# Design review: a nanobody against a Chloroflexota cyclase

The surface this nanobody covers is a largely helical patch on a cyclase from Chloroflexota, with exposed acidic and hydrophobic side chains and the edge of a strand alongside. The target sequence may be a single domain of the protein. All structures and outcomes here are computed predictions, and none comes from an assay.

Target: MATLFVHHKVKDYAAWRKVFDDLTSMRTGYGCTGHKVFQSPNDPNEITIFTEWKNVDQAKAYATSSDLAEGMKNAGVMSQPDVAFLVEA

Starting nanobody: QVQLVESGGGLVQAGGSLRLSCAASESISSFYTMGWFRQAPGPEREFVATIVLSSGKTYYRNSVKGRFTISRDNAKNTVYLQMNNMKPEDTAVYYCAADPGGGNPWSENLLYWGQGTQVTVSS

Backbone model:
């Protein structure tokens, strides 16, 4: 099991969230098993996303896919994302 | 209980066109999204396209944008994938998938899957 951490700023959270939710089946098809989305208390458009994956290889394949890059563009991502691949200690 | 049946696969020459259909056993208007994945021999299954059934909004894999179009016909409970200007790298088994929605976001969502239809693009 692996977790993908993504942190970035978006133009508009509600618009971003709609695209994120619309693409749930894409993530599930790549092996995603769940997600959690957080907003900064200081800026609702600064968001952190944790997605859960069957293994780290699936998380890496998704994170480097052109499908994710296109999804982020469609969702109005404004900054370079901070990305980390995590396993529970 | 939901059954998805793909059809319209076959052999096409490079540059040609095919139209895939995915017929659902229930009203597709009750699903959140329907879409297509494909799997070639060896590589993992990859996303192709999805449509949000309430709004008609569509999303595509970058490599098929401008060549493939996903659409729906609610009266026929069917989603289509029109594939134009096809290339040998489009050769795969194409699977229809449906997201019923309403799942817990922190646990696995259940997708319904079709059995697949073979698409082969010859050079």
């Amino acid at each position: 099991m692996a977790t993908l951490f993504v942190h970035h700023k978006v133009k508009d959270y509600a618009a971003w969230r709609k695209v994120f939710d619309d693409l749930t089946s894409m993530r599930t098809g790549y092996g995603c098993t769940g997600h959690k989305v957080f907003q900064s208390p200081n800026d609702p458009n600064e968001i952190t996303i944790f997605t859960e994956w069957k293994n780290v290889d699936q998380a890496k394949a998704y994170a480097t896919s052109s499908d994710l890059a296109e999804g982020m563009k469609n969702a109005g991502v404004m900054s370079q994302p901070d990305v980390a691949f995590l396993v529970e200690a | 209980q939901v059954q998805l049946v793909e059809s319209g696969g076959g052999l096409v020459q490079a540059g040609g066109s095919l139209r895939l259909s995915c017929a659902a056993s229930e009203s597709i208007s009750s699903f959140y999204t329907m879409g297509w994945f494909r799997q070639a021999p060896g590589p993992e299954r990859e996303f192709v396209a999805t449509i949000v059934l309430s709004s008609g909004k569509t999303y595509y894999r970058n490599s098929v944008k401008g060549r493939f179009t996903i659409s729906r016909d609610n009266a026929k409970n069917t989603v289509y994938l029109q594939m134009n200007n096809m290339k040998p790298e489009d050769t795969a088994v194409y699977y229809c998938a449906a997201d019923p929605g309403g799942g817990n976001p922190w646990s696995e969502n259940l997708l319904y899957w079709g059995q697949g239809t073979q698409v082969t693009v010859s050079s």

Numbering is sequential along each chain and follows no antibody scheme. At the start, the binder's Y32 (CDR1) and Y59 (CDR2) both hydrogen-bond to target D22. Its framework residues F37 and F47 cover target M26, and its CDR3 makes backbone hydrogen bonds to target T33 and H35 on the strand. Every change is made in the binder, and the starting design is the first lead.

## 1. Position 59

With Y to D at position 59, predicted affinity decreases sharply. The tyrosine lies against target V19, D22 and L23, while the aspartate variant yields no reliable complex. Removing a ring from hydrophobic neighbors and placing an acid near target D22 are both plausible causes.

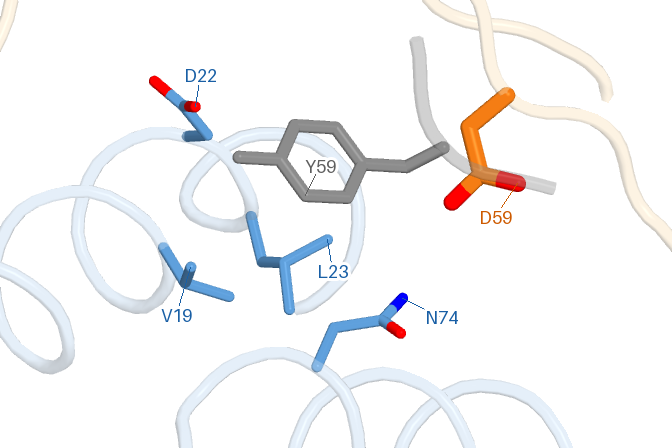
Y to D at position 59 near target V19, D22 and L23, with the old side chain gray, the new one orange and target residues blue. Dashes in these pictures mark polar contacts in a single prediction; a bond that most other predictions lack is treated as absent in the text.

## 2. Positions 32, 105 and 109

Y to D at position 32, P to F at 105 and N to Q at 109 give a design predicted to bind worse. Binder F105 reaches target H35, K36 and F50, and Q109 replaces E108 in bonding to the backbone of target T33. Binder D32, however, loses the tyrosine's hold on target D21 and D22, possibly through charge repulsion.

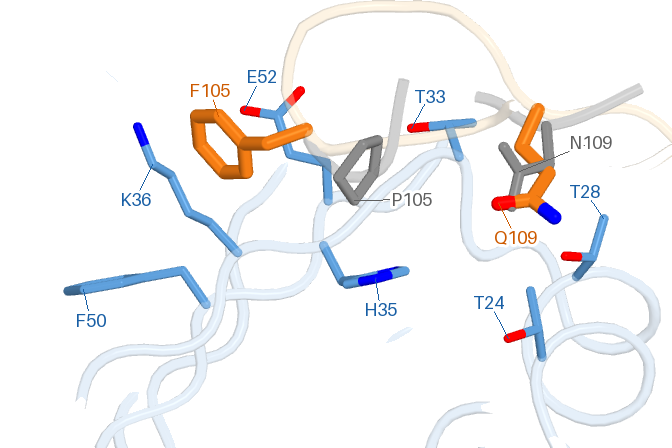
P to F at 105 and N to Q at 109 near target T33, H35 and F50, with the old binder overlaid on the new pose.

## 3. Position 105

With P to D at position 105, predicted affinity increases. The aspartate rests against target K36, and the backbone hydrogen bond to target H35 passes from the proline to binder W106, which also reaches target F50. Removing proline may let CDR3 settle better along the strand. The acid suits a lysine neighbor, though no salt bridge appears. This design becomes the current lead.

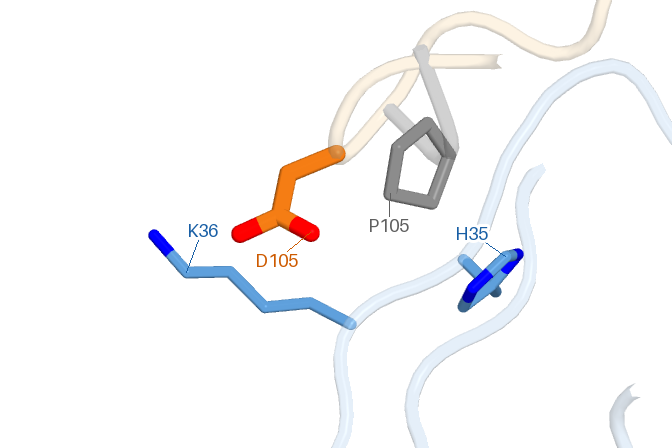
P to D at position 105 beside target H35 and K36.

## 4. Positions 32, 105 and 107

The combination of Y to F at position 32, D to V at 105 and S to Q at 107 is inferior by the score. Binder F32 still touches target D21 and D22 but lacks the tyrosine's hydrogen bonds. Binder V105 meets target K36 without a complementary charge, and Q107 stays peripheral. Either polar loss could matter.

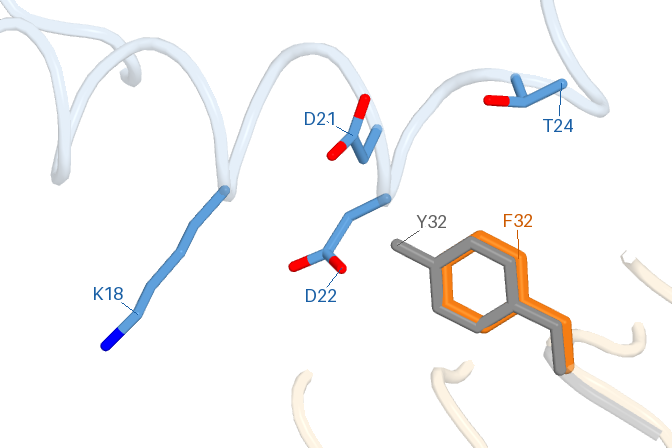
Y to F at position 32 near target D21 and D22.

## 5. Positions 32, 33 and 106

Y to R at position 32, T to L at 33 and W to Y at 106 make binding far less likely, by the model. The pose moves: binder R32 bonds to target T24, L33 presses against target D22 and T24, and Y106 only grazes the strand. The binder's framework loses contact with target Y30, and its F37 leaves target M26. No single change can be blamed.

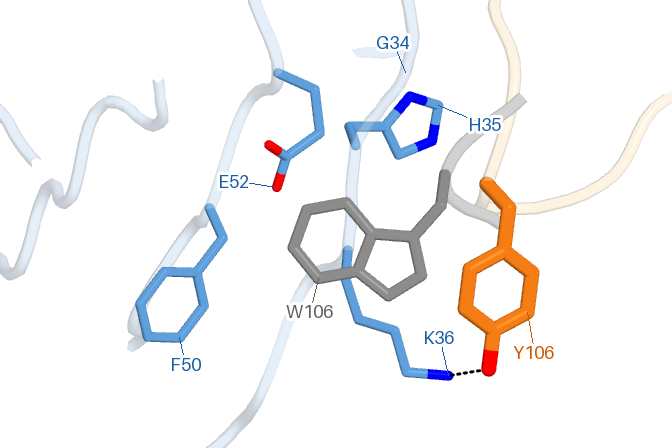
W to Y at position 106 near target H35, K36 and F50.

## 6. Positions 106, 108 and 111

After W to L at position 106, E to G at 108 and L to F at 111, the design is predicted to bind much more weakly. The backbone bonds to the strand survive, but binder L106 misses target F50 and G108 loses the glutamate's bond to target H35. Binder F111 adds target T24, while F47 loses target Y30, suggesting that the altered CDR3 disturbs the framework's fit.

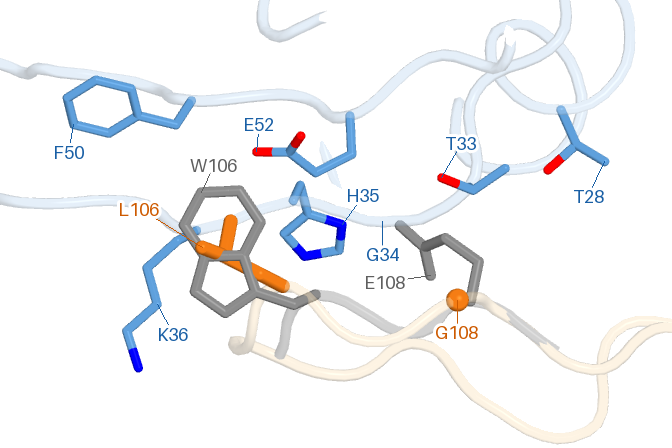
W to L at 106 and E to G at 108 near target T33, H35 and F50.

## 7. Position 106

W to Y at position 106 leaves predicted affinity essentially unchanged. The smaller ring keeps target K36 but gives up H35, F50 and E52. New bonds from binder R45 to the backbone of target G29, and from binder N109 to that of target T33, may compensate. The current lead keeps its tryptophan.

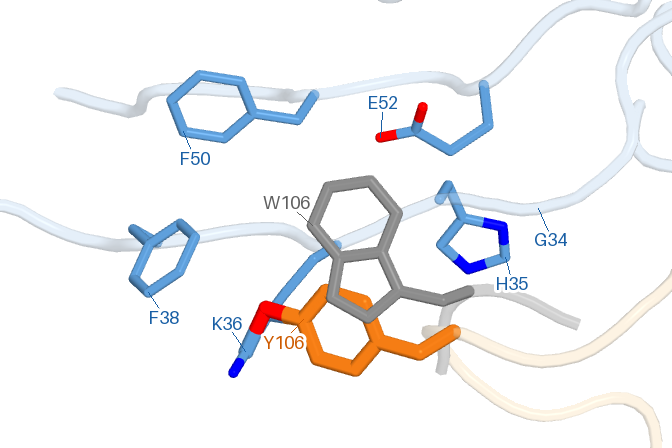
W to Y at position 106 near target K36, F50 and E52.

## 8. Position 106

W to I at position 106 is about level by the score and is not carried forward. Isoleucine only brushes target H35 and K36, while binder N104 takes up a backbone hydrogen bond to H35. In this pose the tryptophan seems dispensable, perhaps because neighboring residues can hold the strand.

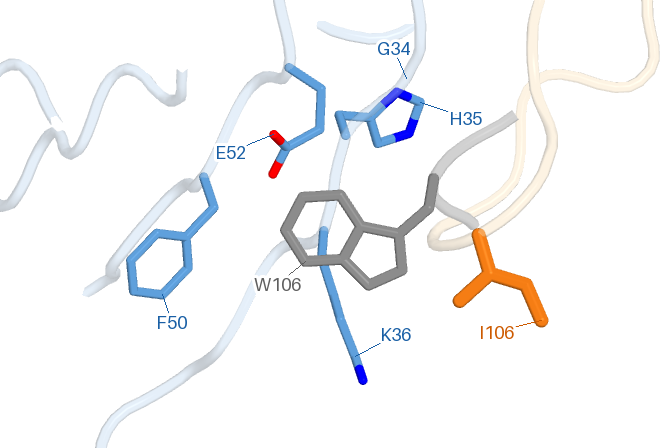
W to I at position 106 near target H35 and K36.

## 9. Positions 32, 105 and 111

With Y to H at position 32, D to E at 105 and L to F at 111, predicted affinity decreases steeply. Binder E105 gains a salt bridge to target R17, and H32 keeps a bond to target D22 but loses those to the helix backbone. Binder F37 leaves target M26 and F47 leaves target Y30. The latter loss also accompanies F111 in trial 6, which makes that bulkier residue a suspect.

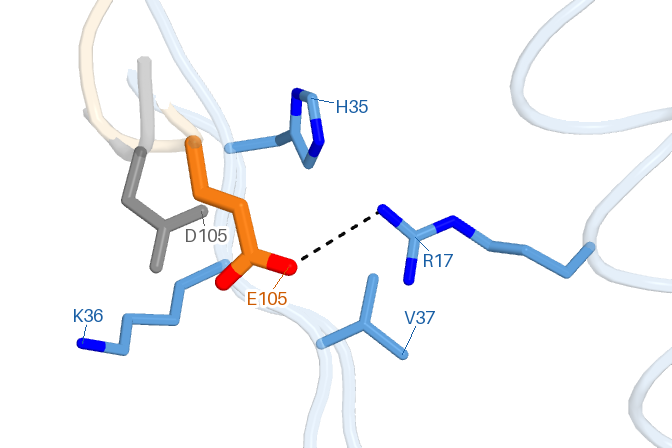
D to E at position 105 near target R17, H35 and K36.

## 10. Positions 32, 59 and 105

A design with Y to W at position 32, Y to R at 59 and D to E at 105 is predicted to bind far worse. Both tyrosines that grip target D22 are gone, and no dependable pose emerges, so contacts cannot separate the changes. An arginine near an acidic patch is evidently no guarantee of a fit.

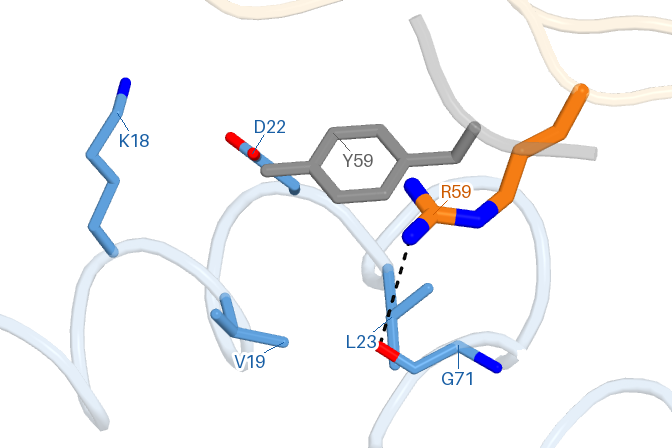
Y to R at position 59 near target V19, D22 and L23.

## 11. Positions 59, 99 and 111

Y to F at position 59, D to Y at 99 and L to W at 111 are together greatly inferior by the score. Binder Y99 bonds to target D21 and H35, and W111 to target T28, but the nanobody moves. Its F59 cannot hydrogen-bond to target D22, and its Y32 loses the helix backbone. The added bulk may gain contacts by displacing better ones.

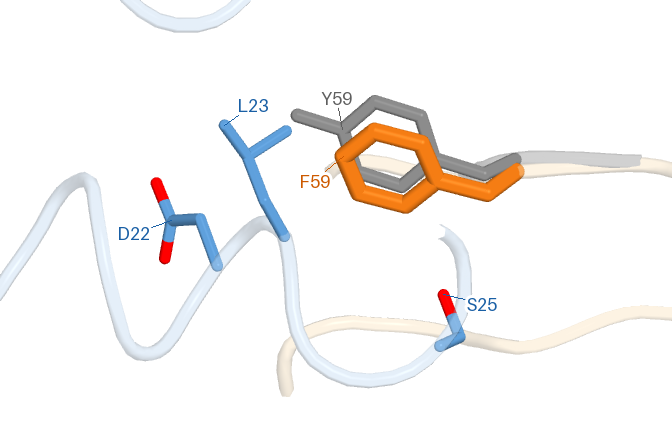
Y to F at position 59 near target D22 and L23, with the old binder overlaid on the new pose.

## 12. Positions 50, 59 and 107

With T to I at position 50, Y to F at 59 and S to K at 107, the nanobody is predicted to bind more weakly. Binder I50 adds hydrophobic contact with target L23 and M26, and K107 remains marginal. Binder F59 keeps its ring against the helix but again lacks the bond to target D22, a possible cause that this trial does not isolate.

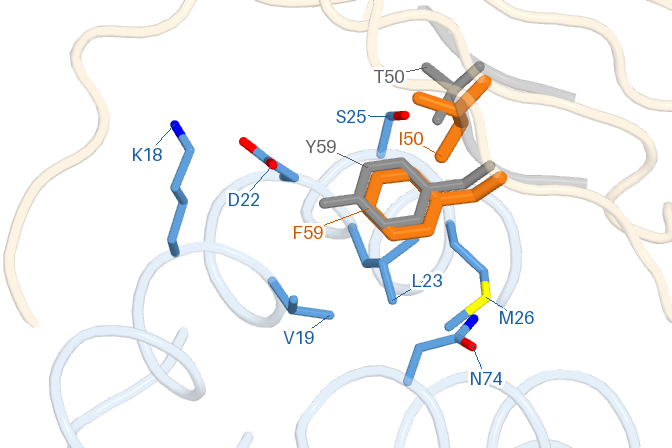
Y to F at 59 and T to I at 50 near target D22, L23 and M26.

## 13. Positions 32, 54 and 106

Y to R at position 32, S to D at 54 and W to Y at 106 give a design predicted to bind more tightly, and it becomes the current lead. The pose shifts. Binder D54 forms a salt bridge to target K18 where serine had no stable contact, despite lying near acidic target D22. Binder R32 bonds to target T24 and the D21 backbone. Binder Y106 nestles between helix and strand, hydrogen-bonding to target R27 and H35.

Binder F47 moves its backbone bond from target Y30 to G29, and Y59 loses its bond to target D22. Trial 5 shares R32 and Y106, so their value seems to depend on having D54, keeping the binder's T33, or both.

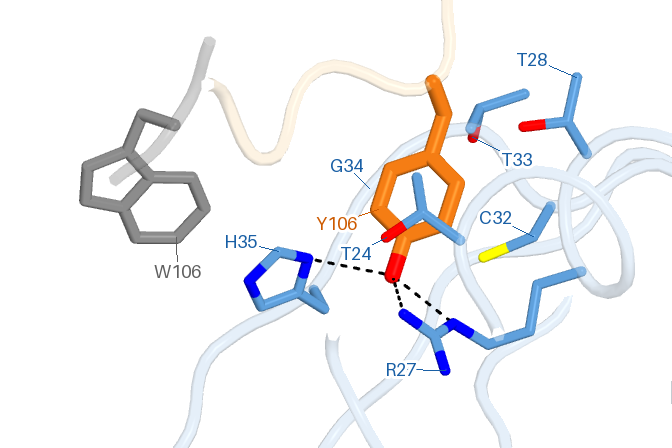
W to Y at position 106 among target T24, R27 and H35, with the old binder overlaid on the new pose.

## 14. Position 99

D to S at position 99 makes binding less likely, by the model. The aspartate hardly meets the target, yet without it binder R32 loses its bonds to target D21 and T24, even as it gains a salt bridge to D22. Binder D99 may act indirectly by positioning that arginine.

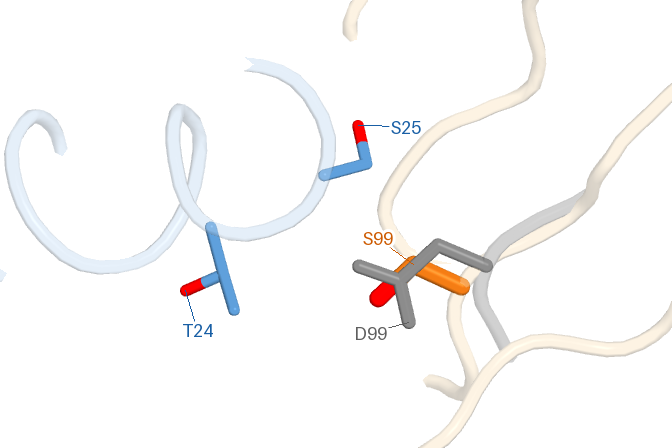
D to S at position 99 near target T24 and S25.

## 15. Position 59

On changing Y to K at position 59, predicted affinity decreases greatly. Lysine retains contact with target L23, M26 and D67 and adds a salt bridge to E70. However, binder F47 loses target G29, and binder T33 loses its bond to target S25. A flexible charged chain probably seats the nanobody less well than a ring does on this hydrophobic patch.

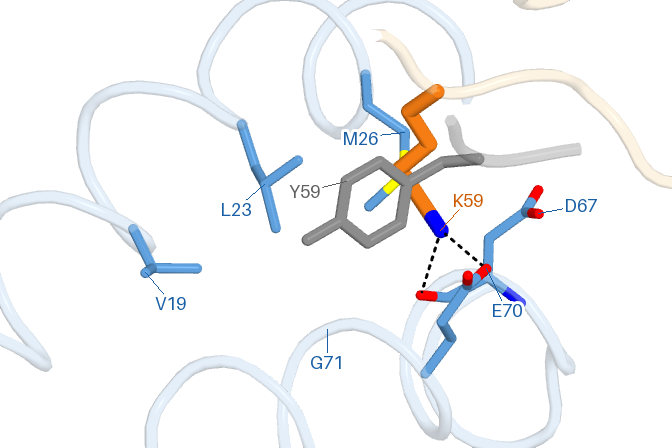
Y to K at position 59 near target L23, M26, D67 and E70.

## 16. Position 111

The design with L to D at position 111 is predicted to bind worse. Leucine lies against target S25, whereas aspartate finds no lasting partner. Binder E108 gains a salt bridge to target R27, but binder T33 loses its bond to target S25. The site appears to prefer a nonpolar side chain.

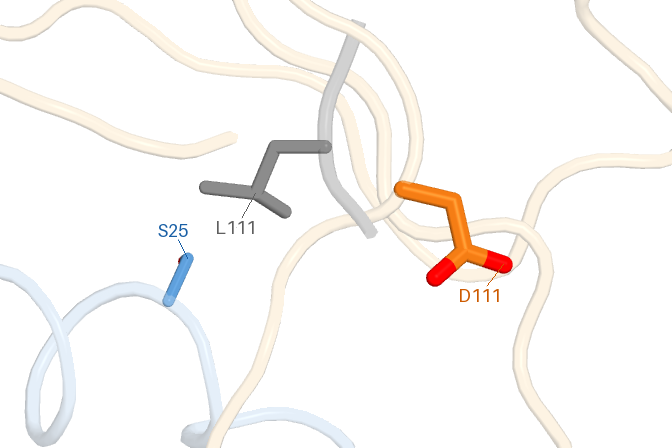
L to D at position 111 beside target S25.

## 17. Position 53

L to M at position 53 makes no appreciable difference to predicted affinity. Neither of these hydrophobic CDR2 side chains consistently touches the target, which fits the neutral result. The current lead keeps leucine.

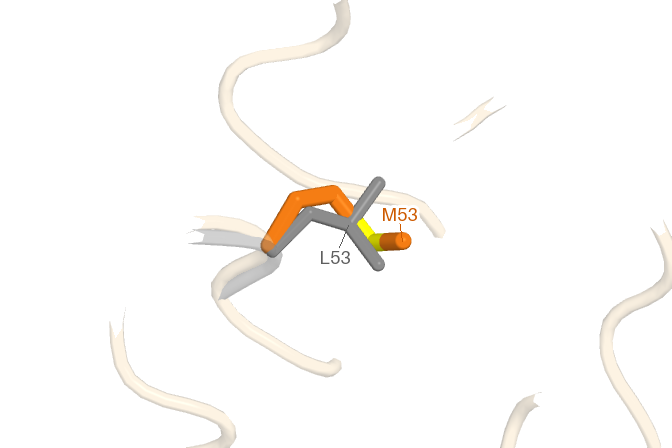
L to M at position 53, with no target residue near enough to be drawn.

## 18. Positions 54, 108 and 111

D to Q at position 54, E to V at 108 and L to P at 111 yield a design predicted to bind far more weakly. Binder V108 gains contacts with target T24, T28 and T33. But neutral Q54 loses the salt bridge to target K18, and P111 leaves target S25 and may distort CDR3. Either could outweigh the gain.

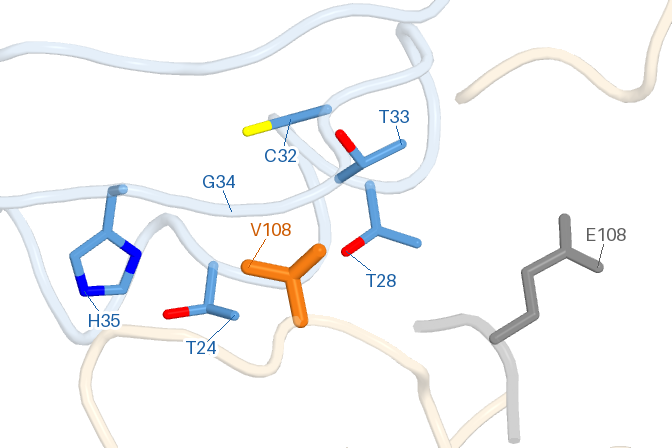
E to V at position 108 near target T24, T28 and T33, with the old binder overlaid on the new pose.

## 19. Positions 32, 50 and 106

With R to S at position 32, T to V at 50 and Y to F at 106, the design is markedly inferior by the score. Binder S32 loses the helix, and V50 only skims it. Lacking a hydroxyl, binder F106 leaves target R27 for the site by K36 and F50 that tryptophan once occupied, and binder F47 bonds to target Y30 again. This reversion suggests that R32, Y106 or both stabilize the current lead's pose.

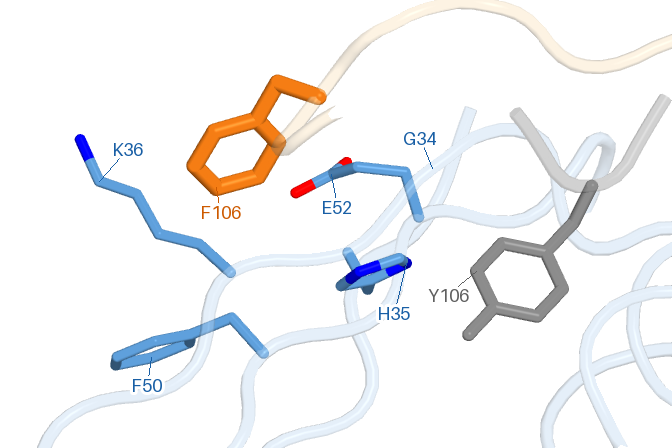
Y to F at position 106 near target H35, K36 and F50, with the old binder overlaid on the new pose.

## What this target wants from a binder

The best design overall comes from trial 13 and carries R32, D54, D105 and Y106. It is predicted to bind much more tightly than the starting nanobody, with a confidently modelled interface.

Final nanobody: QVQLVESGGGLVQAGGSLRLSCAASESISSFRTMGWFRQAPGPEREFVATIVLDSGKTYYRNSVKGRFTISRDNAKNTVYLQMNNMKPEDTAVYYCAADPGGGNDYSENLLYWGQGTQVTVSS

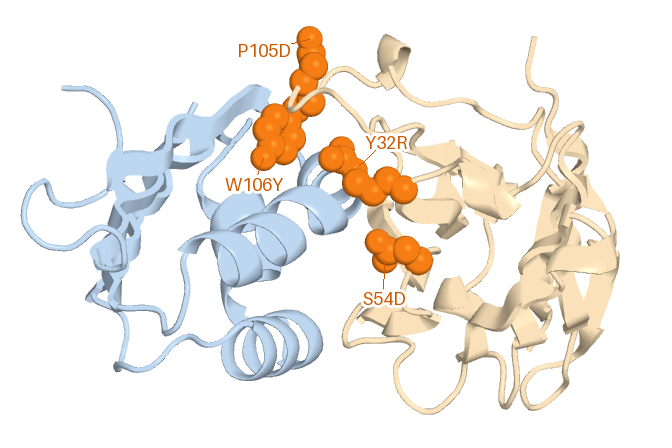
The whole final complex, with the target pale blue, the binder pale orange and side chains that differ from the start as orange spheres.

The predictions favor aromatic cover for the target's L23, M26, G29 and Y30, supplied by binder F37, F47 and especially Y59. Around it they favor well-placed polar groups: a long hydrogen-bond donor at binder position 32 for target D21 and T24, an acid at 54 for target K18, and tyrosine at 106 for target R27 and H35. These three succeed as a set, with threonine retained at binder position 33. Framework salt bridges from binder E44 to target K54 and from binder K65 to target D67 complete the interface.

The predictions also favor aspartate over proline at binder position 105, and keeping the binder's D99 and L111. Avoid charged residues at 59 and an acid at 111. Short side chains at 32 and large rings at 111 also warrant caution, though they appear only in combinations. An added salt bridge or a larger contact patch is no reason to accept a change that loosens the binder's hold on the target helix.